Residue changes in a computed minibinder against the PRC-barrel sporulation protein YlmC

The surface that the binder covers on its target, the sporulation protein YlmC with a PRC-barrel domain (Terrabacteria group), combines exposed strands carrying nonpolar side chains with loops and a short helix rich in acidic residues. A few arginines interrupt the negative charge, and aromatic residues from the target's C-terminal region lie at one edge. The binder is a 63-residue minibinder.

Target sequence: MTQERSTPLVRLADTHLTLASDLDDIRGRDVVDRNGDEVGEVEDLVIDPGERRVRMLEVGSGGFLGIGEKKQLIPVDAVTGVNDVVHIETAREHVASGPEYDPDIVQEPEYAASVYDHYGYPPFWSPGYIYPGFPFYGAGPR

Starting design: NRRRRRKIYYRRKRILMRRRIEARKARRAANGQPPPENPLLEEQDPEAMAEDEAIIQRLMAQL

A model of the two together, with the target as the first chain:
Amino acid sequence: MTQERSTPLVRLADTHLTLASDLDDIRGRDVVDRNGDEVGEVEDLVIDPGERRVRMLEVGSGGFLGIGEKKQLIPVDAVTGVNDVVHIETAREHVASGPEYDPDIVQEPEYAASVYDHYGYPPFWSPGYIYPGFPFYGAGPR
Amino acid sequence: NRRRRRKIYYRRKRILMRRRIEARKARRAANGQPPPENPLLEEQDPEAMAEDEAIIQRLMAQL
Repeated sequence: MTQERSTPLVRLADTHLTLASDLDDIRGRDVVDRNGDEVGEVEDLVIDPGERRVRMLEVGSGGFLGIGEKKQLIPVDAVTGVNDVVHIETAREHVASGPEYDPDIVQEPEYAASVYDHYGYPPFWSPGYIYPGFPFYGAGPR
Repeated sequence: NRRRRRKIYYRRKRILMRRRIEARKARRAANGQPPPENPLLEEQDPEAMAEDEAIIQRLMAQL
């Protein structure tokens, strides 16, 4: 009953937390899908303040997906590499079909669960979860 | 446009962030303190955050 509500997510911009390295600040970078197609740009980071980890990217399409200024949350589990752009394994069409992002409900436990379910990843609060090492990717994007 | 302005915003933010990060590292070293355990997120003084944001917004208003 209280599982998901014990790990609320917040936008980094709404906290007094900051990145320990400016090299890890990917806000403002473009996001491309597994085919290299543009998805949008990183507008904010959605974090777990308890464990101080980035859990999701807030990505704005800016009309790239044929939809006005639509925003989406993408779990960091989908990221395959980070250089001057952020690479994700998910097709941009699947991103576009995801749960609508509303900043007023980002802390809702069922919303976070619906995002993980949409992408097919176990939620970060599940037993045995292994953090994907965001944003440290050794060989870089392919 | 908004995309270009956002890229400029974050470039300037990274410059100020780097200065704050280096100052914290220097202070820890001067005090013999170990680096923080969490390599990704750390606390920042709310007043410093507000000062840096005000600087960036002033610069962005001149674009």

In the starting design, helix 1 of the binder lay along the acidic side of the site. Its R3, R6, K7 and R18 formed salt bridges with target residues including D30, E38, E41 and D22, while Y10 packed on R27 and G28. A loop then led into a short strand, residues 41 to 43, whose L41 packed on the target's L19, I47, R52 and R53. The backbones of L40, E42 and Q44 hydrogen-bonded to those of A20, T18 and H16. Helix 2 added P46 and M49, both against H16. All structures here are modelled, and each outcome is a predicted change in binding, not one measured in the laboratory.

The first candidate carried the mutations R14Y, in helix 1, and L41A, in the strand. It scored far below the parent, which was kept. In the parent, R14 hydrogen-bonded to the backbone of the target's D22 and packed on D25, while L41 covered L19 and I47. The mutant gave no reliable model of either new residue. Alanine is probably too small to replace leucine's nonpolar contact, but the loss cannot be divided between the two mutations.

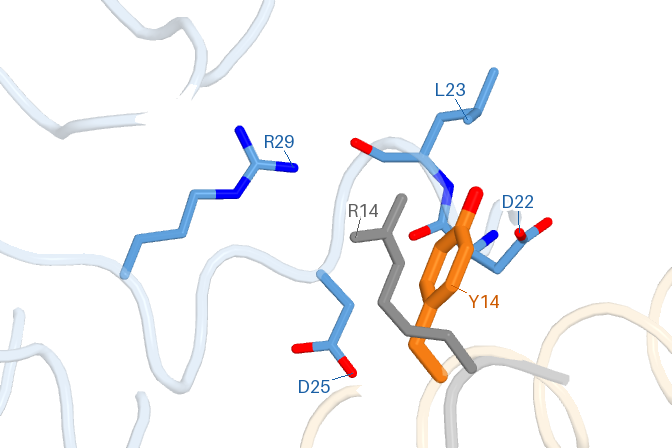
Close-up of R14Y laid onto the parent's pose, with the old side chain gray, the new one orange and the target's D22, L23, D25 and R29 blue. Only one of the repeated predictions is pictured each time, with dashes for its possible hydrogen bonds; some don't hold up in repeat predictions, and the text doesn't count them.

The next candidate combined R18Q in helix 1 with L40D in the loop before the strand. Its predicted binding was essentially unchanged, and the parent stayed in place. Q18 still packed on the target's D22 but without the salt bridge. D40 lost leucine's packing on L19, D24 and P135, yet gained hydrogen bonds to Y131 and the backbone of V54, and packed on F134. The new polar contacts may have offset the lost nonpolar ones.

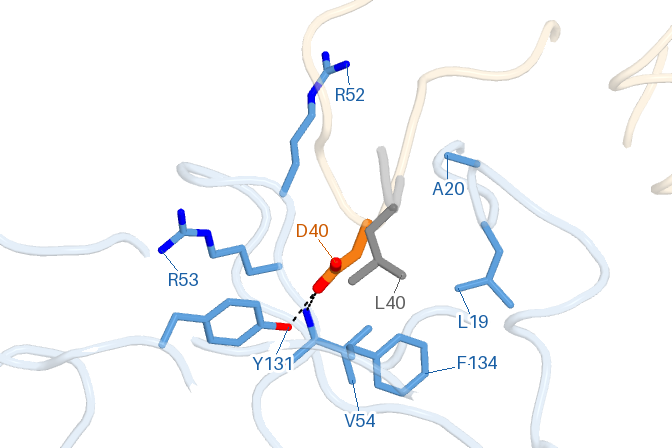
Close-up of L40D with the target's L19, A20, R52, R53, V54, Y131 and F134.

R18K in helix 1 and N38S in the loop were then tried together. This candidate came out level with the parent in the prediction and was not carried forward. K18 kept its packing on the target's D22, though no salt bridge was modelled. S38 made no lasting contact, where N38 had hydrogen-bonded to the backbone of R52. Neither lost interaction therefore appears critical to the computed result.

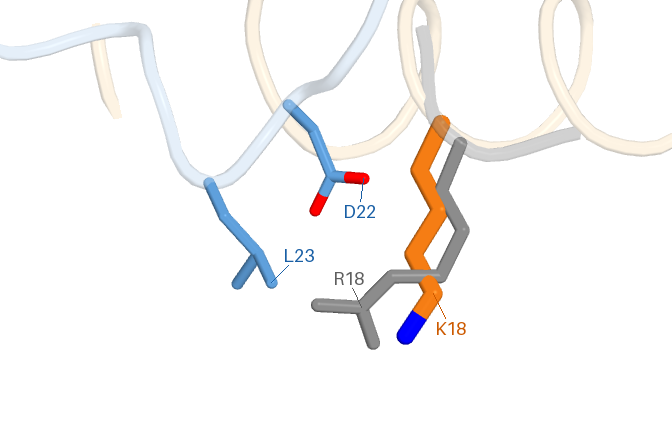
Close-up of R18K with the target's D22 and L23.

Y10D in helix 1 and E43L in the strand made up another candidate. It was a far poorer predicted binder, so the parent was retained. Y10 had packed on the target's R27 and G28 and hydrogen-bonded to the backbone of E43; the binder's own E43 had formed a salt bridge with R52. Neither replacement could be placed dependably. Leucine cannot pair with R52's charge, and aspartate brings negative charge near the target's E43, so either mutation may have contributed.

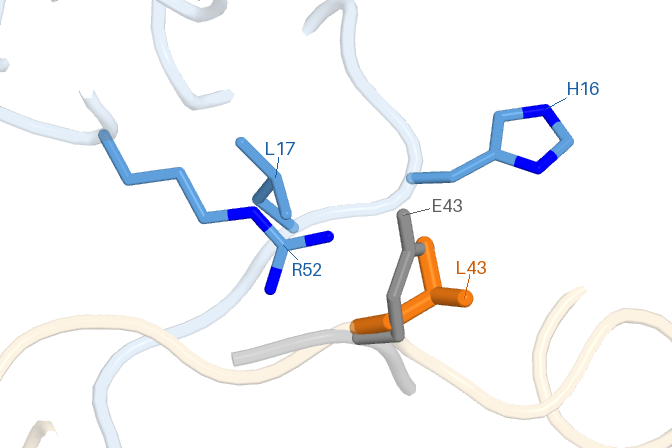
Close-up of E43L with the target's H16, L17 and R52.

With R18K and L41F, the candidate scored below the parent and was set aside. The model did not settle the contacts of either new side chain. R18K had already been part of a candidate with unchanged predicted binding, which shifts suspicion to L41F. Phenylalanine is larger than leucine and may not fit the space beside the target's L19, I47 and R52.

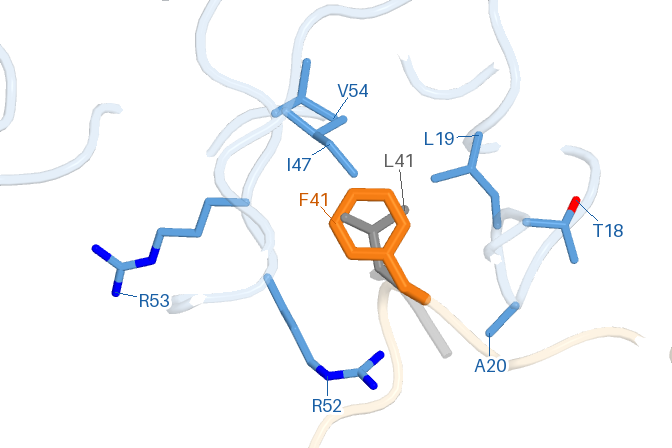
Close-up of L41F with the target's T18, L19, A20, I47, R52, R53 and V54.

P39M in the loop was paired with L41T in the strand. Predicted binding was weaker, and the parent did not change. P39 had made only marginal contact with the target's A20 and D24, whereas L41 sat against L19, I47, R52 and R53. Threonine is smaller and more polar than leucine, a plausible reason for the loss, although the new contacts were unresolved and P39M was not tested alone.

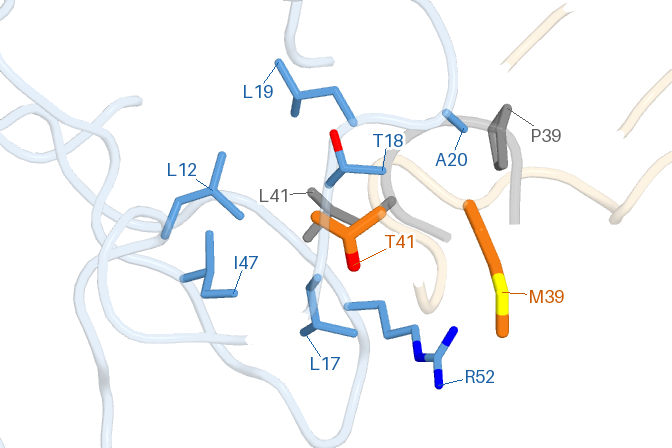
Close-up of L41T and P39M with the target's L12, L17, T18, L19, A20, I47 and R52.

R3F in helix 1 and E42T in the strand were introduced together. The pair was computed to be unfavorable, leaving the parent as it was. R3 had formed salt bridges with the target's D30 and E38. E42 had packed on A20 while its backbone bonded to that of T18. Nonpolar phenylalanine is a poor match for two acidic residues, but without a trustworthy model of the mutant, E42T could equally be responsible.

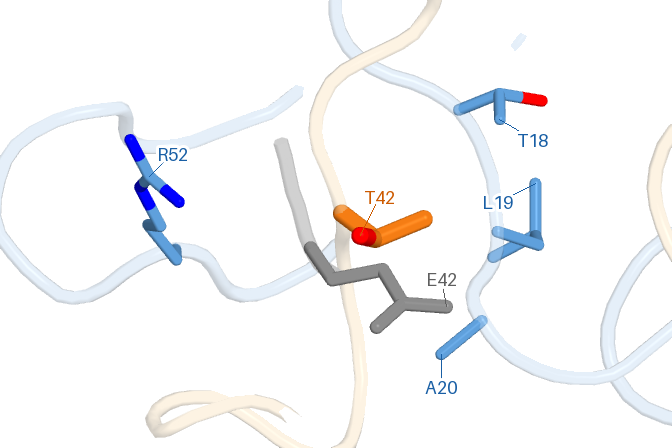
Close-up of E42T with the target's T18, L19, A20 and R52.

The mutations M17Q, in helix 1, and N38G, in the loop, came next. This candidate fell behind in the prediction and was not adopted. M17 had packed on the target's L19, D22 and D25, and N38 had bonded to the backbone of R52. The replacements' contacts remained uncertain. Since the N38S candidate had lost that bond at no predicted cost, the exchange of nonpolar methionine for polar glutamine is the likelier culprit, though glycine's flexibility may also matter.

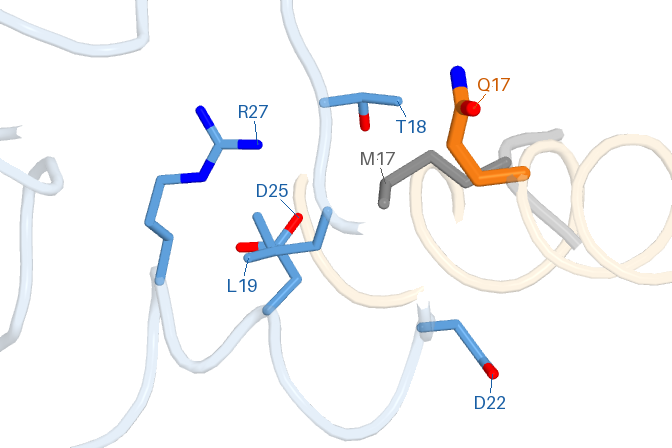
Close-up of M17Q with the target's T18, L19, D22, D25 and R27.

P39D and L40Y changed two neighboring loop residues. The candidate was a better predicted binder and became the new parent. D39 still made only slight contact with the target's A20 and D24. Y40 kept the backbone bond to A20 but exchanged leucine's packing on L19, D24, V54 and P135 for packing on R53, Y131 and F134. An aromatic ring suits the target's own aromatic residues there, which may explain the gain, although D39 arrived with it.

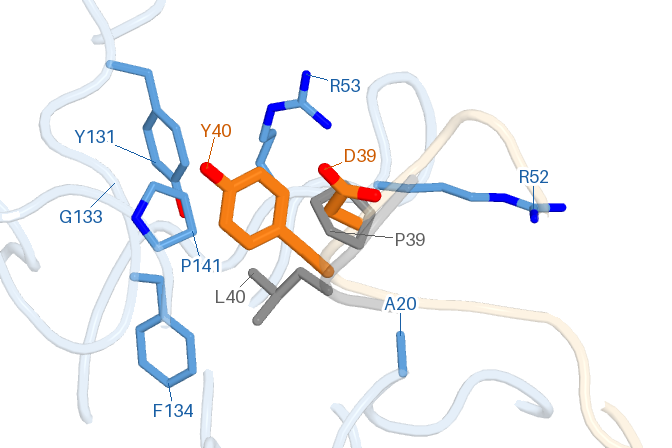
Close-up of L40Y and P39D with the target's A20, R52, R53, Y131, G133, F134 and P141.

On this parent, R6F in helix 1 was combined with N38M in the loop. The candidate scored far below it and was rejected. R6 had formed salt bridges with the target's E41 and E43, and N38 had hydrogen-bonded to the backbones of E51 and R52. No dependable contacts were modelled for either replacement. Bulky phenylalanine may have fitted poorly, but the methionine could share the blame.

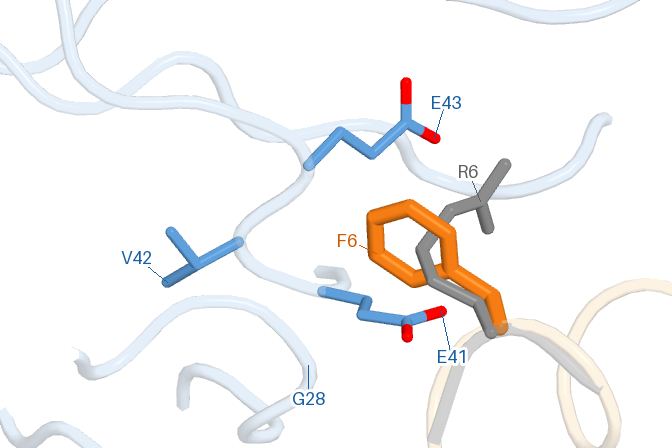
Close-up of R6F with the target's G28, E41, V42 and E43.

R2Y, near the start of helix 1, was tried with P46Y, at the start of helix 2. Predicted binding was weaker, and the parent remained. Y2 packed on the target's L65 in place of R2's salt bridge with E69. Y46 still packed on H16, but the neighboring M49 no longer did, and the binder's E43 lost its packing on L17. The lost charge pairing at position 2 may have contributed, as may the disturbance around helix 2.

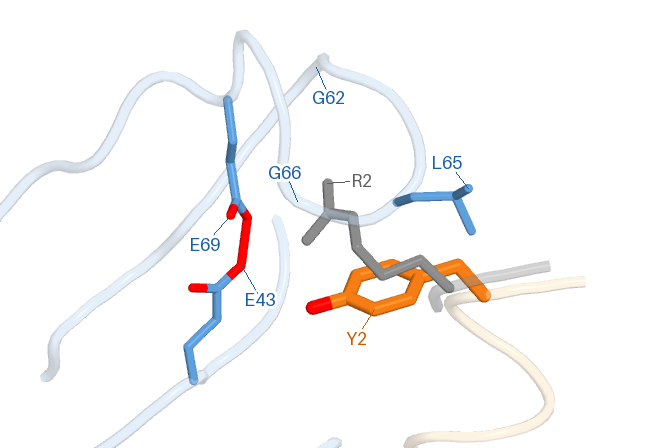
Close-up of R2Y with the target's E43, G62, L65, G66 and E69.

R3K and R14Y, both in helix 1, formed the following candidate. It was a much poorer predicted binder, and the parent was kept. R14 had hydrogen-bonded to the backbones of the target's D25 and R27 and packed on D25; R3 had paired with D30 and E38. Lysine preserves the positive charge at position 3, so the removal of charge beside D25 is the stronger suspect. The mutant's contacts could not be modelled with confidence.

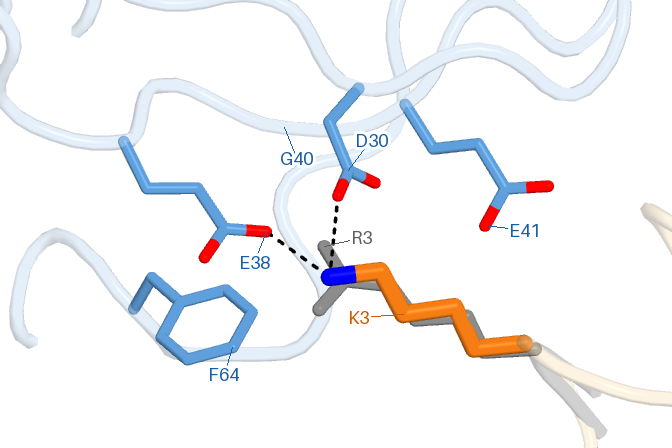
Close-up of R3K with the target's D30, E38, G40, E41 and F64.

I21L, near the end of helix 1, accompanied Y40E in the loop. The prediction put this candidate far behind, so neither mutation was retained. I21 had packed on the target's A20, S21 and D22, and Y40 on R53, Y131 and F134. Glutamate has no aromatic ring to replace the one lost, a likely contributor, whereas leucine is a milder exchange for isoleucine. Neither new residue had a settled place in the model.

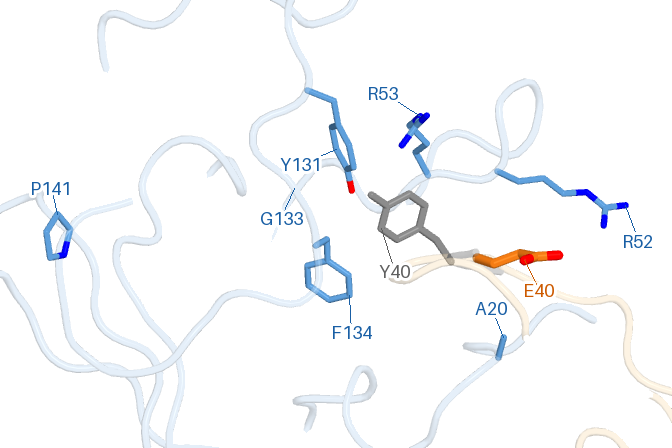
Close-up of Y40E with the target's A20, R52, R53, Y131, G133, F134 and P141.

R14Y was also combined with E42N in the strand. This candidate was computed to be strongly unfavorable and was discarded. As in the other candidates with Y14, arginine's positive charge beside the target's D25 was gone. E42 had packed on A20 and paired through its backbone with T18. Whether N42 preserved that pairing is unclear, so the strand mutation may have added to the loss.

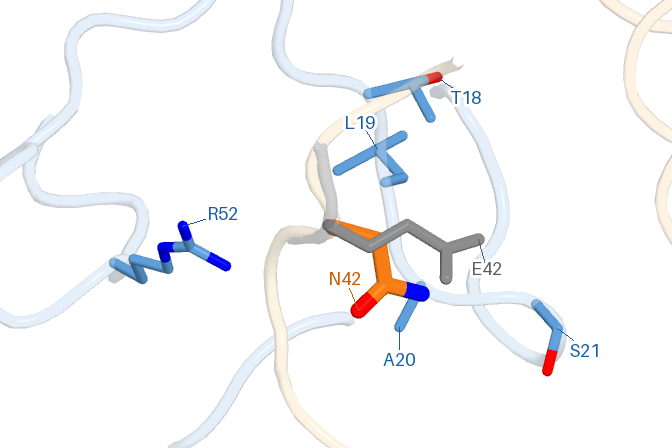
Close-up of E42N with the target's T18, L19, A20, S21 and R52.

R3S in helix 1 and D39E in the loop were examined together. The candidate came out ahead in the prediction and became the parent. S3 gave up the salt bridges with the target's D30 and E38 and formed a hydrogen bond to E41. E39 touched A20 only lightly. Elsewhere, R6 and K7 packed on G28, and N38 packed on R52. These small gains may have helped, but the contacts do not fully explain the improvement.

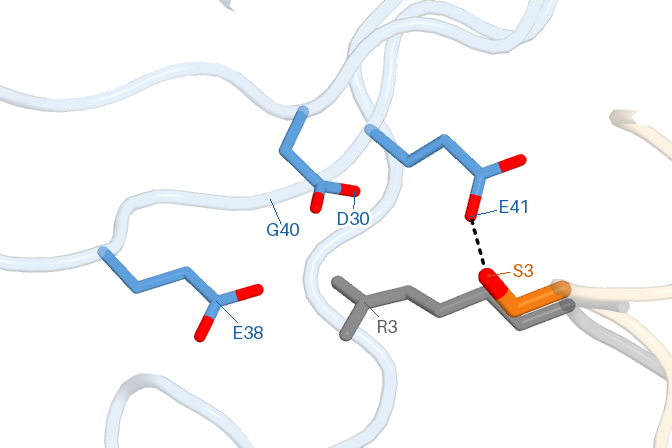
Close-up of R3S with the target's D30, E38, G40 and E41.

R6I in helix 1 and P46V in helix 2 were made on that parent. Predicted binding was far weaker, and the parent held its place. R6 had packed on the target's G28, E41 and E43 and formed salt bridges with both glutamates, while P46 had packed on H16. With no reliable contacts for I6 or V46, the separate effects of the mutations could not be resolved.

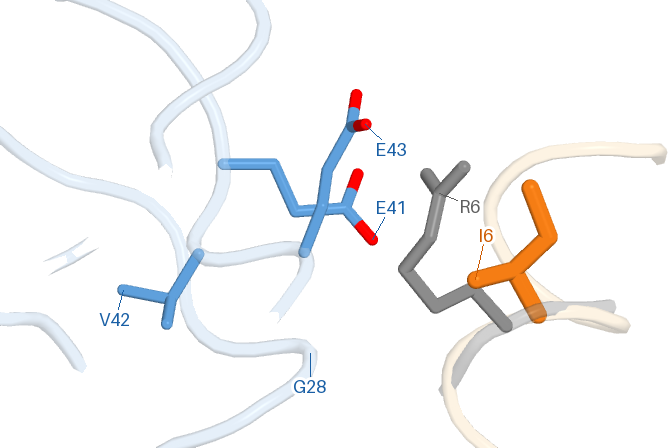
Close-up of R6I laid onto the parent's pose, with the target's G28, E41, V42 and E43.

K13T in helix 1 and M49N in helix 2 were paired next. The result was a far poorer predicted binder, and the parent was retained. T13 made only faint contact with the target's D25 and R27, much as K13 had with R27. N49 brushed T15 and lost methionine's packing on H16. Packing by R6 and K7 on G28, and by I21 on A20, also disappeared. Replacing nonpolar methionine with polar asparagine may have hurt, but these modest changes hardly account for so large a drop.

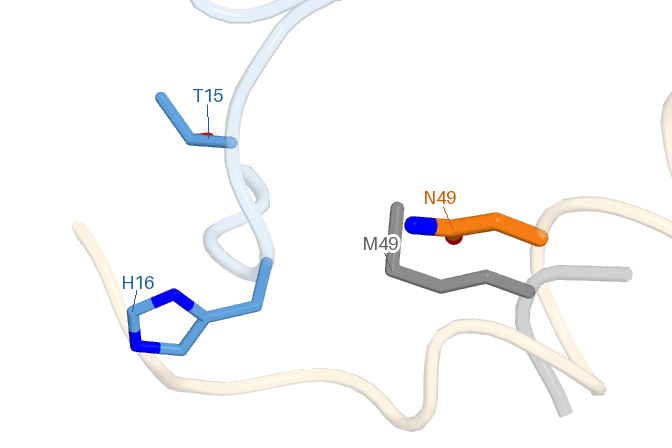
Close-up of M49N with the target's T15 and H16.

R6I was then joined by E39P in the loop. This candidate scored above the parent and replaced it. I6 lost the salt bridges with the target's E41 and E43 but still packed on E43. P39 packed on R142, Y40 hydrogen-bonded to the backbone of R142, and L41 added contact with L12. The new loop contacts may have outweighed the lost charge pairing. I6 is evidently tolerated in this setting, which casts more doubt on P46V in the earlier candidate, unless P39 compensated.

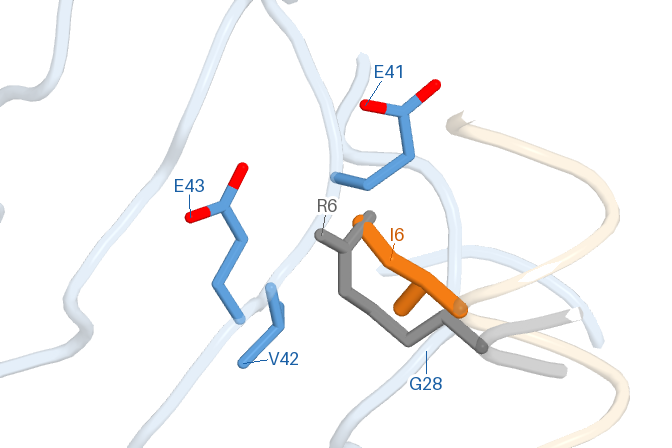
Close-up of R6I with the target's G28, E41, V42 and E43.

Y40E and Q44V, on either side of the strand, were tested on the updated parent. The candidate was a poorer predicted binder and was not carried forward. E40 hydrogen-bonded to the target's Y131 and the backbone of V54, but lost the packing on F134 and the bond to R142's backbone. V44 kept its backbone bond to H16 and its packing on T18. The loss of the aromatic ring is therefore the likelier cause, though the mutations were not separated.

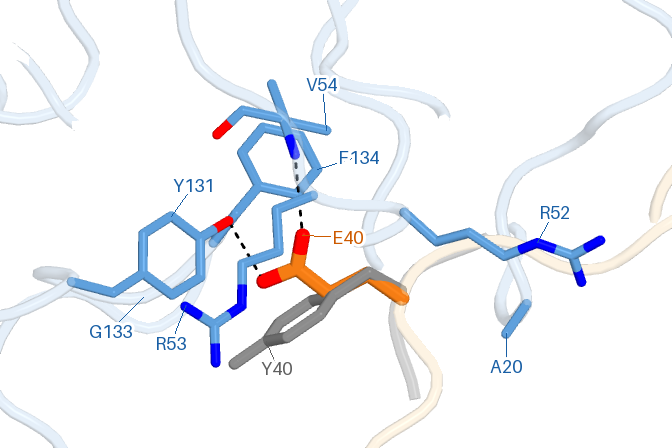
Close-up of Y40E with the target's A20, R52, R53, V54, Y131, G133 and F134.

The best design overall was the candidate with R6I and E39P. Relative to the starting design it carried R3S, R6I and L40Y, position 39 having returned to proline, and its predicted binding was far stronger.

Final design: NRSRRIKIYYRRKRILMRRRIEARKARRAANGQPPPENPYLEEQDPEAMAEDEAIIQRLMAQL

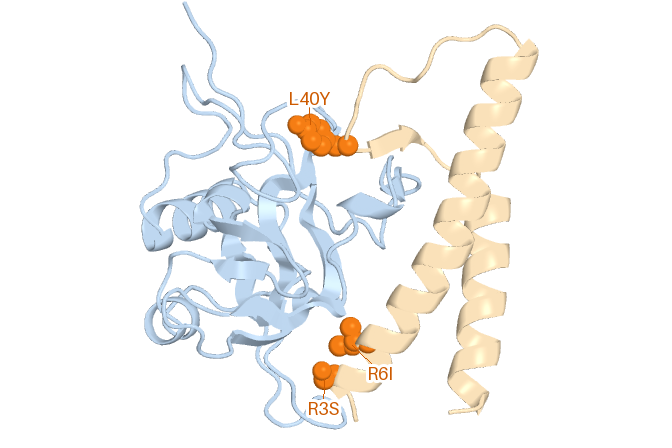
The whole final complex, with the target pale blue, the binder pale orange and the side chains that differ from the start shown as orange spheres.

For this target, the predictions favor a helix that places selected positive charges on the acidic side of the site, not arginine everywhere. R14, beside the target's D25, is the clearest one to keep: all three candidates with tyrosine there fell far behind, although each carried a second mutation. K7, which pairs with D30, was never varied. R18 seems more tolerant, since lysine and glutamine each appeared in a candidate with unchanged predicted binding. Serine at position 3 and isoleucine at position 6 belonged to improved designs, so their original charges were not essential in those settings.

In the strand, position 41 calls for a nonpolar side chain of leucine's size against L19 and I47; alanine, threonine and phenylalanine all accompanied losses. E43, opposite R52, is best left acidic, and Y10 aromatic, though these two were tested only together. At position 40, tyrosine against Y131 and F134 is favored, and glutamate in its place is best avoided. Position 39 is permissive, having been aspartate, glutamate and proline in successive parents. At helix 2, the predictions favor keeping P46 and M49 against H16, with the caution that neither was changed alone.